The target is a sensor histidine kinase from Actinomycetes, possibly a single domain of it.

Target sequence: MAWRIYPTALDELGLRAALAGVAERAGVPVTVHDGLAARPASEIETAVYFVAREAITNAVKHAGAHDILVVLTEDERTVSVAISDDGRGGADPSGSGLSGLARRVLALDGTFTVDSPPGGPTRIAATLPKEPPCG

Starting nanobody, numbered sequentially along its chain: QVQLQESGGGLVQPGGSLRLSCAASGRILIIIDTSWFRQAPGKEREFVAVASWSGRFTFYADSVQGRFTVSRDDAKNTVYLQMNSLKPEDTAVYYCAIWAAVPGRPPHLYWGQGTQVTVSA

The predicted pose of the binder on its target:
């Protein structure tokens, strides 16, 4: 039947629009700085989206954050997302949501870091190669 | 190889002011945030302040809110911590940190070596 319905905002409108939707639903101010010149490959885009979404959820739900910053960057070879929140810190990287994200990022030959000292801030970052040598 | 150099620490009387500087060198693609931490003798390092690259978002620890201000001079690639109404409790080594993306590396938190601030009568 009818189902020319594409996957929603991420596939049709890209990261900026998809993250704007996440930001709108977060319940605290979320600022997204989009430093990407071009739309990344679908797998990269999806990984970035999930990292940002989970980081925002953790900031609101677990850290008591009042404000969240998301920064998208790229260089010649990589795409990166970085999320900073003003919450109380102390996030455990071994938490199930964070470990699942780390595994997904590593599967794309990327890197995933969490820096969350007690008292704050919490920083989550992922960097993914634009073109893995053997994909 | 991002390197941070703090300066501006020293001895000051209660109620006085100091301005700390943190100069960043090396190839930086983007700075995501800039933060200051401090560590008093026998205590854990504690958060002092953070500011976003744009300066739009700045957050301070409750103990310094209203007395300390983070600012930036883009021409000098330098971050400042203006510390006013200093108290003996502010005595510590102050560390600058930047969370930055550099060529060929994921975003990473780079630390300076620290500068001593001593507030005593």

All structures and binding effects here are model predictions, and experiments might show otherwise.

## Trial 1: Pro106Val

The binder's Pro106, in CDR3, rests against Thr127 on a target strand and is replaced by valine. In simulations of the complex, the variant is predicted to bind about as favorably as the starting design, which remains the current lead.

Val106 keeps the contact with the target's Thr127 and also reaches Ser80. Both side chains are compact and nonpolar, and the proline ring appears dispensable here.

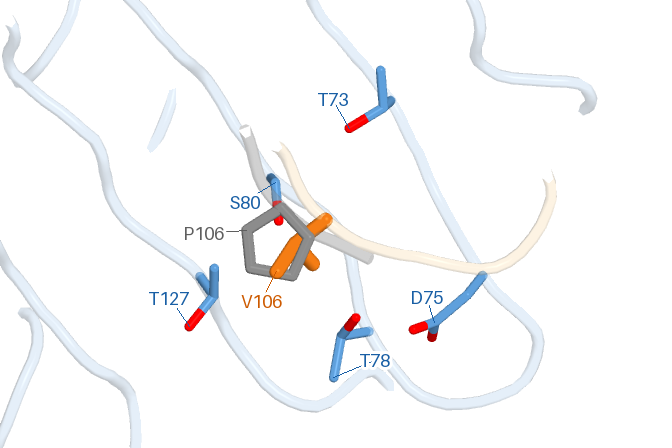
Pro106Val near the target's Ser80 and Thr127, with the old binder laid onto the new pose, the old side chain gray, the new one orange and target residues blue. The close-ups each come from a single predicted structure, whose polar contacts are dashed; the text follows the consensus of the predictions, so the two can differ.

## Trial 2: Trp99Ile and Leu109Asn

Both mutations fall in CDR3. The binder's Trp99 lies across the target's strand residues Ala82, Ile83, Ser84, Arg123 and Ile124, while its Leu109 only grazes the target's Asp115 and Arg123. If both changes were made, binding would probably be severely compromised, so neither is kept.

The variant has no reliably predicted binding position. Isoleucine cannot cover neighboring strands as a broad, flat indole does, which makes the loss of tryptophan the likelier cause, though Leu109Asn may contribute.

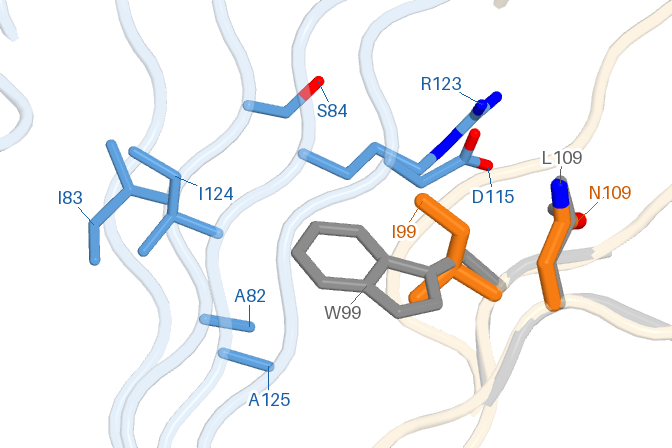
Trp99Ile and Leu109Asn, with the variant laid onto the earlier design's pose near the target's Ala82, Ser84, Asp115 and Arg123.

## Trial 3: Ser54Asp

The binder's Ser54, in CDR2, has no lasting contact with the target and is changed to aspartate. Next to the current lead, the variant is predicted to bind better, and it becomes the new lead.

Asp54 lies against the target's Leu69, and the binder's Arg56 now meets the target's Thr31. A carboxylate is no natural partner for leucine, so the benefit may be indirect, perhaps through how CDR2 and Arg56 settle against the strands.

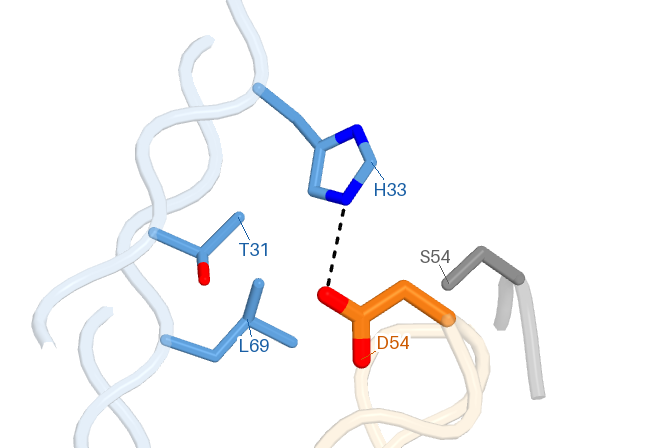
Ser54Asp beside the target's Thr31, His33 and Leu69.

## Trial 4: Ile30Met and Pro103Arg

In CDR1, the binder's Ile30 sits on the target's Val71, and in CDR3 its Pro103 brushes the target's Asp75. The modelled complex shows the double variant binding more favorably than the current lead, and both mutations are carried forward.

The longer, flexible Met30 keeps the target's Val71 and extends to His33. Arg103 forms a salt bridge with Glu76 in an acidic target loop, while the binder's Trp99 loses touch with the target's Ser84. Wider packing and charge pairing are both plausible gains, and this trial cannot divide the credit.

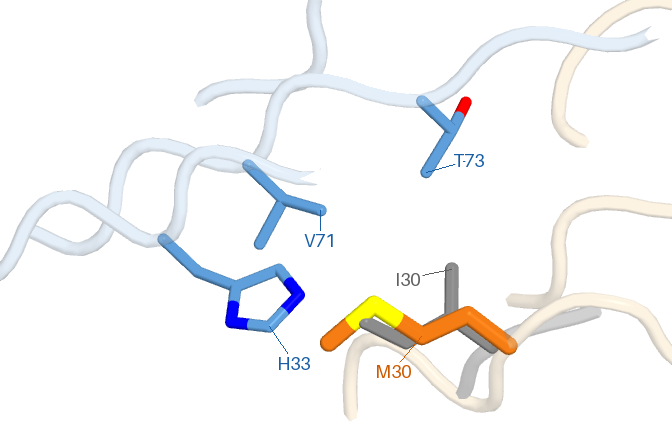
Ile30Met beside the target's His33, Val71 and Thr73.

## Trial 5: Met30Arg

The binder's Met30, which spans the target's His33 and Val71, becomes arginine. With this change, binding would probably be much the same, and the current lead keeps methionine.

Arg30 holds on to the target's Val71 and exchanges His33 for Thr73. Elsewhere, the binder's Asp54 hydrogen-bonds to the target's His33, its Asp62 forms a salt bridge with the target's Arg88, and its Arg103 leans on the target's Asp75. These additions bring no clear predicted gain. Arginine's aliphatic stem can probably stand in for methionine over the valine.

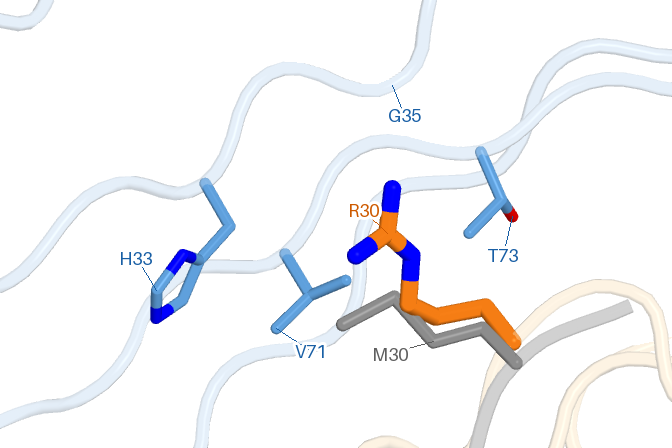
Met30Arg with the target's His33, Val71 and Thr73.

## Trial 6: Pro106Ser and Pro107Ala

This trial replaces adjacent CDR3 prolines. The binder's Pro106 touches the target's Thr111 and Thr127 in the current lead, and its Pro107 sits against the target's Ser80 and Ala125. Compared with that lead, the variant is expected to bind far worse, and it is dropped.

No dependable pose emerges. Removing both rings may loosen the loop while taking away nonpolar surface. Since valine is tolerated at position 106, suspicion falls more on Pro107Ala, but that mutation is not tested alone.

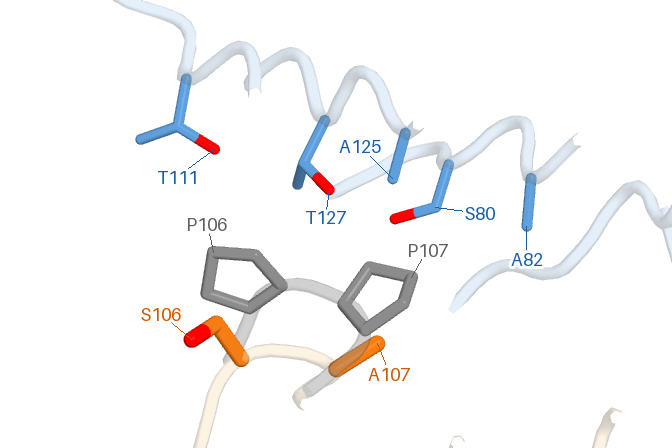
Pro106Ser and Pro107Ala, with the variant laid onto the earlier design's pose near the target's Ser80, Thr111, Ala125 and Thr127.

## Trial 7: Pro106Gly

The binder's Pro106, in contact with the target's Thr111 and Thr127, now becomes glycine while Pro107 stays. In simulations, this variant is predicted to bind more favorably than the current lead, and it takes that design's place.

Gly106 only skims the target's Ser80 and Thr127, but the binder's Pro107 gains contact with the target's Ala82. The improvement may come from a small adjustment of the loop that seats Pro107 better, since position 106 itself now offers less contact.

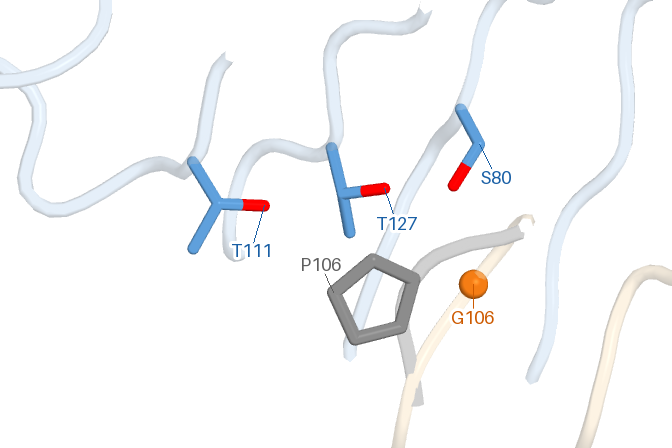
Pro106Gly near the target's Ser80, Thr111 and Thr127.

## Trial 8: Phe57Lys

The binder's Phe57, in CDR2, covers a wide target patch made of Asp67, Ile68, Leu69, Ser84, Asp85 and Asp86. If it were changed to lysine, binding would probably be compromised, so phenylalanine stays.

Lys57 forms a salt bridge with the target's Asp67 and a hydrogen bond with Thr31, but gives up the rest of the patch. Although the aspartates make a positive charge look attractive, exposed polar pairs compete with water and apparently cannot replace the coverage of an aromatic ring.

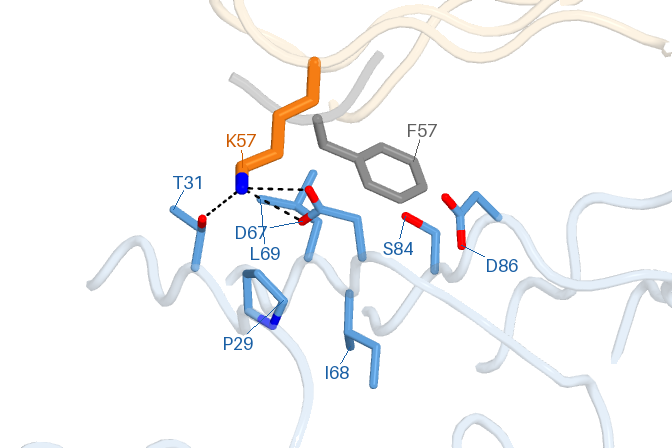
Phe57Lys among the target's Thr31, Asp67, Leu69, Ser84 and Asp86.

## Trial 9: Val102Arg

The binder's Val102, in CDR3, makes only glancing contact with the target's Asp75 and is replaced by arginine. Next to the current lead, the variant is predicted to bind worse, and it is set aside.

Arg102 remains just as marginal to the target's Asp75 and forms no salt bridge. The binder's Met30 gains the target's Thr73, while its Trp53 loses the target's His33. These shifts do not clearly explain the result, though valine may help shape the loop.

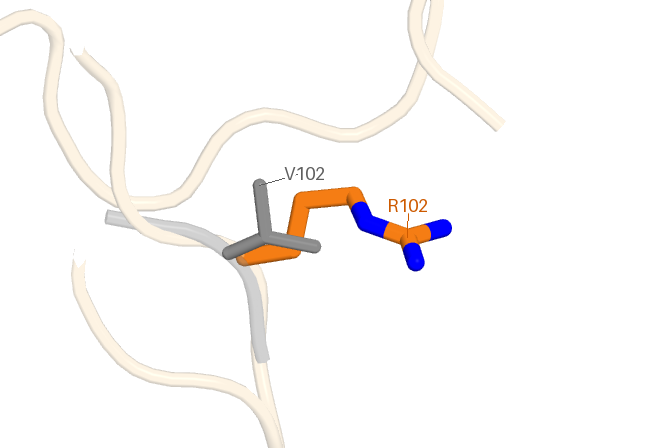
Val102Arg, with no target residue close enough to be drawn.

## Trial 10: Gly106Thr

The binder's Gly106, in faint contact with the target's Ser80 and Thr127, becomes threonine. In the simulated complex, the variant's computed binding is about as favorable as that of the current lead, which retains glycine.

Thr106 rests against the target's Thr111 and hydrogen-bonds to Thr127, and the binder's Trp53 picks up the target's Val71. A hydroxyl suits this threonine-rich surface, yet the extra contacts yield no evident gain. Position 106 seems to accept several small residues without depending on their direct contacts.

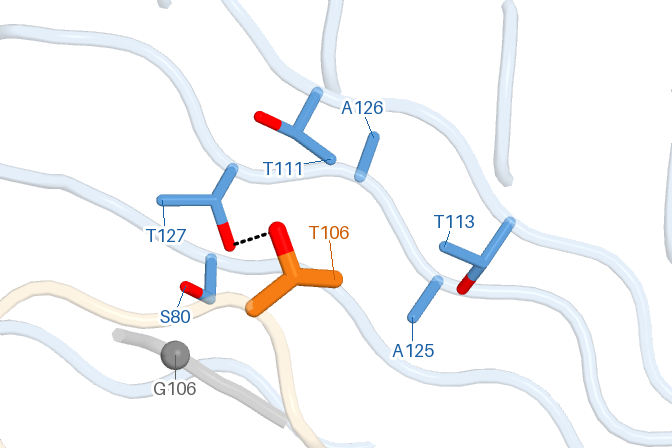
Gly106Thr near the target's Ser80, Thr111 and Thr127.

## Trial 11: Phe59Val

The binder's Phe59, in CDR2, lies against the target's loop residues Asp86 and Pro121. If valine were put there, binding would probably be largely untouched, and the current lead is unchanged.

Val59 keeps the target's Asp86 but no longer reaches Pro121, while the binder's Arg56 gains a hydrogen bond to the target's Thr31. This ring appears to contribute less than that of Phe57, perhaps because it sits nearer the rim of the interface.

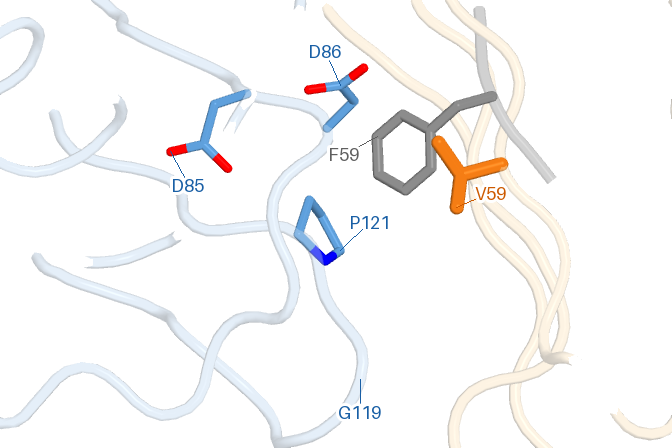
Phe59Val beside the target's Asp86 and Pro121.

## Trial 12: Thr34Val and Phe59Ser

The binder's Thr34, in CDR1, has no persistent target contact, and its Phe59 again starts out against the target's Asp86 and Pro121. Set beside the current lead, the double variant is predicted to bind about equally well, and neither mutation is adopted.

Val34 also stays clear of the target, and Ser59 just brushes the target's Asp86. Unless the two changes offset each other, position 59 needs neither bulk nor a nonpolar side chain.

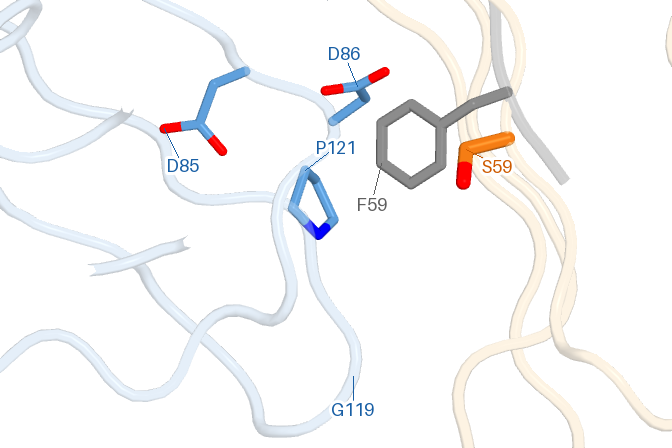
Phe59Ser near the target's Asp86 and Pro121.

## Trial 13: Ile32Leu and Asp54Glu

In CDR1, the binder's Ile32 nestles against the target's Val71 and Ala82. In CDR2, its Asp54 by now makes only a light contact with the target's Thr31. In simulations of the complex, the variant is predicted to bind more favorably than the current lead, so both mutations go forward.

Leu32 keeps the same partners, and Glu54 has no steady contact. The gains appear elsewhere: the binder's Met30, Arg56 and Phe59 meet the target's Thr73, Thr31 and Gly120, respectively. Leucine's different branching may fit the nonpolar patch better, or the longer acid may reposition CDR2, but the two effects cannot be separated.

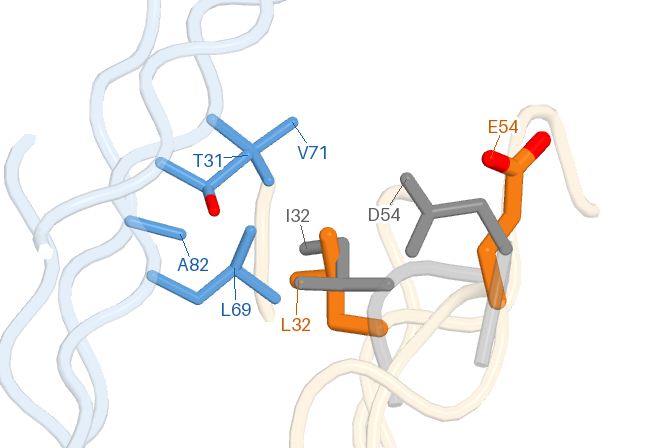
Ile32Leu and Asp54Glu with the target's Thr31, Leu69, Val71 and Ala82.

## Trial 14: Arg56Lys and Val102Asn

The binder's Arg56, in CDR2, lies against the target's Thr31, and its Val102, in CDR3, grazes the target's Asp75. With both replaced, binding would probably be greatly weakened, and the current lead stands.

Lys56 makes only slight contact with the target's Thr31 and Asp67, Asn102 stays marginal to Asp75, and the binder's Leu32 loses the target's Ala82. Lysine preserves the charge but lacks the flat guanidinium group, which may matter for packing. Arginine at position 102 is also unfavorable, however, so either mutation could be responsible.

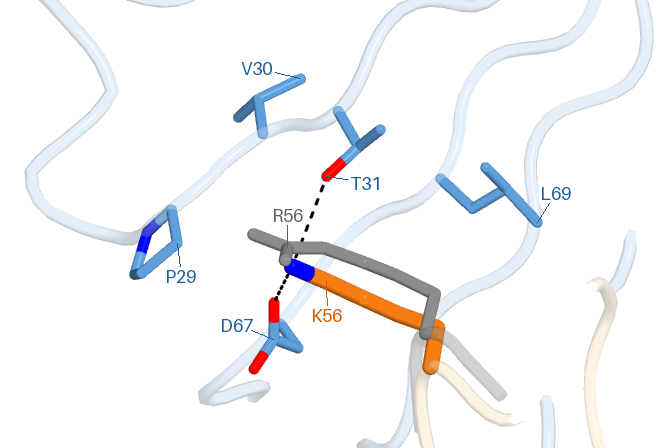
Arg56Lys near the target's Thr31, Asp67 and Leu69.

## Trial 15: Leu32Tyr

The binder's Leu32, seated on the target's Val71 and Ala82, becomes tyrosine. Next to the current lead, the variant is expected to bind far worse, and leucine is retained.

The prediction no longer settles on a convincing complex. This patch accommodates isoleucine and leucine, so a long, rigid ring with a polar tip is probably too large for the space.

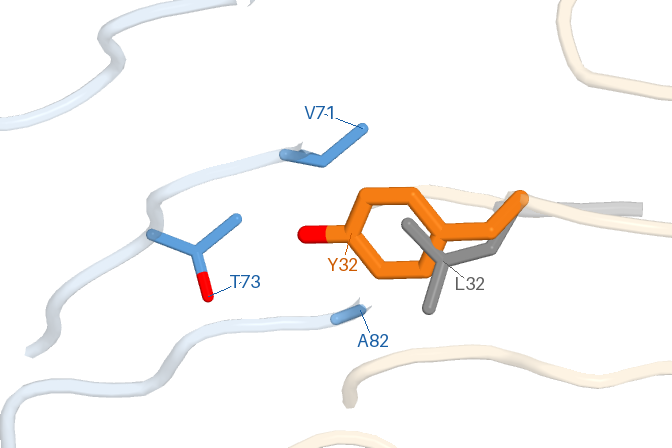
Leu32Tyr, with the variant laid onto the earlier design's pose at the target's Val71, Thr73 and Ala82.

## Trial 16: Trp99Glu

The binder's Trp99, spread over the target's Ala82, Ile83, Ser84, Arg123 and Ile124, is changed to glutamate. In simulations, the variant is predicted to bind far less favorably than the current lead, and it is discarded.

It cannot be placed on the target with confidence. Glutamate could in principle pair with the target's Arg123, but it removes the broad ring and probably forces a charge into a sheltered spot. This single mutation supports the earlier suspicion that the interface depends on Trp99.

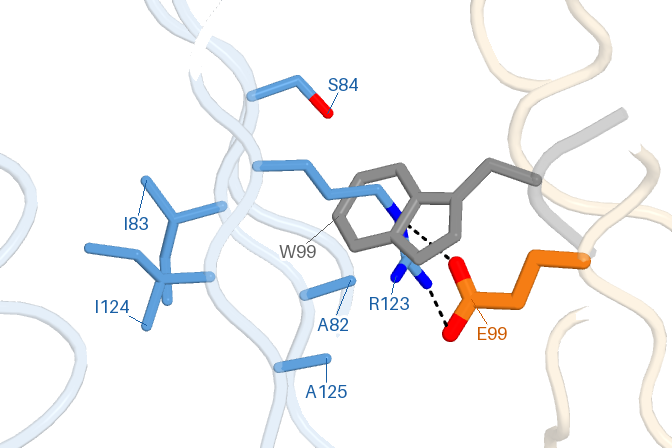
Trp99Glu at the target's Ala82, Ile83, Ser84, Arg123 and Ile124.

## The resulting design

The best design is the lead from trial 13, which differs from the start by Ile30Met, Ile32Leu, Ser54Glu, Pro103Arg and Pro106Gly. It is predicted to bind far better than the starting nanobody, with a confidently modelled interface.

Final sequence: QVQLQESGGGLVQPGGSLRLSCAASGRILMILDTSWFRQAPGKEREFVAVASWEGRFTFYADSVQGRFTVSRDDAKNTVYLQMNSLKPEDTAVYYCAIWAAVRGRGPHLYWGQGTQVTVSA

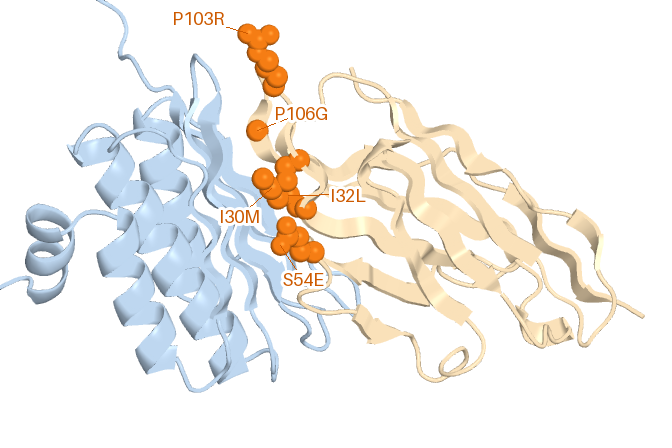
The whole final complex, with the target pale blue, the binder pale orange and the side chains that differ from the start as orange spheres.

## What the predictions favor

The predictions favor a binder that covers the target's exposed strands with well-fitted nonpolar side chains. The clearest needs are tryptophan at binder position 99, over the target's Ala82 to Ser84 and Arg123, phenylalanine at 57, between the target's Asp67 and Asp86, and a leucine-sized aliphatic residue at 32, on the target's Val71 and Ala82. The binder's Pro107, Arg56 and Val102 are also worth keeping, although the first two are changed only alongside other mutations.

Around this core, the favored design has an acidic residue at binder position 54 and pairs its Arg103 with the target's Glu76 and its Asp33 with the target's Arg123. Its framework residues Phe37 and Phe47 lie against the target loop from Pro117 to Pro121. Neither these framework contacts nor the salt bridges are tested in isolation. There is more freedom at binder position 30, which takes methionine or arginine, at 106, where glycine and threonine do similarly well, and at 59, which tolerates much smaller residues.

The predictions argue against trading the rings at binder positions 57 and 99 for charges, crowding position 32 with tyrosine, and removing both prolines at 106 and 107 together. An opposite charge nearby or an extra hydrogen bond is not enough to make a mutation favorable, especially when it costs broad packing.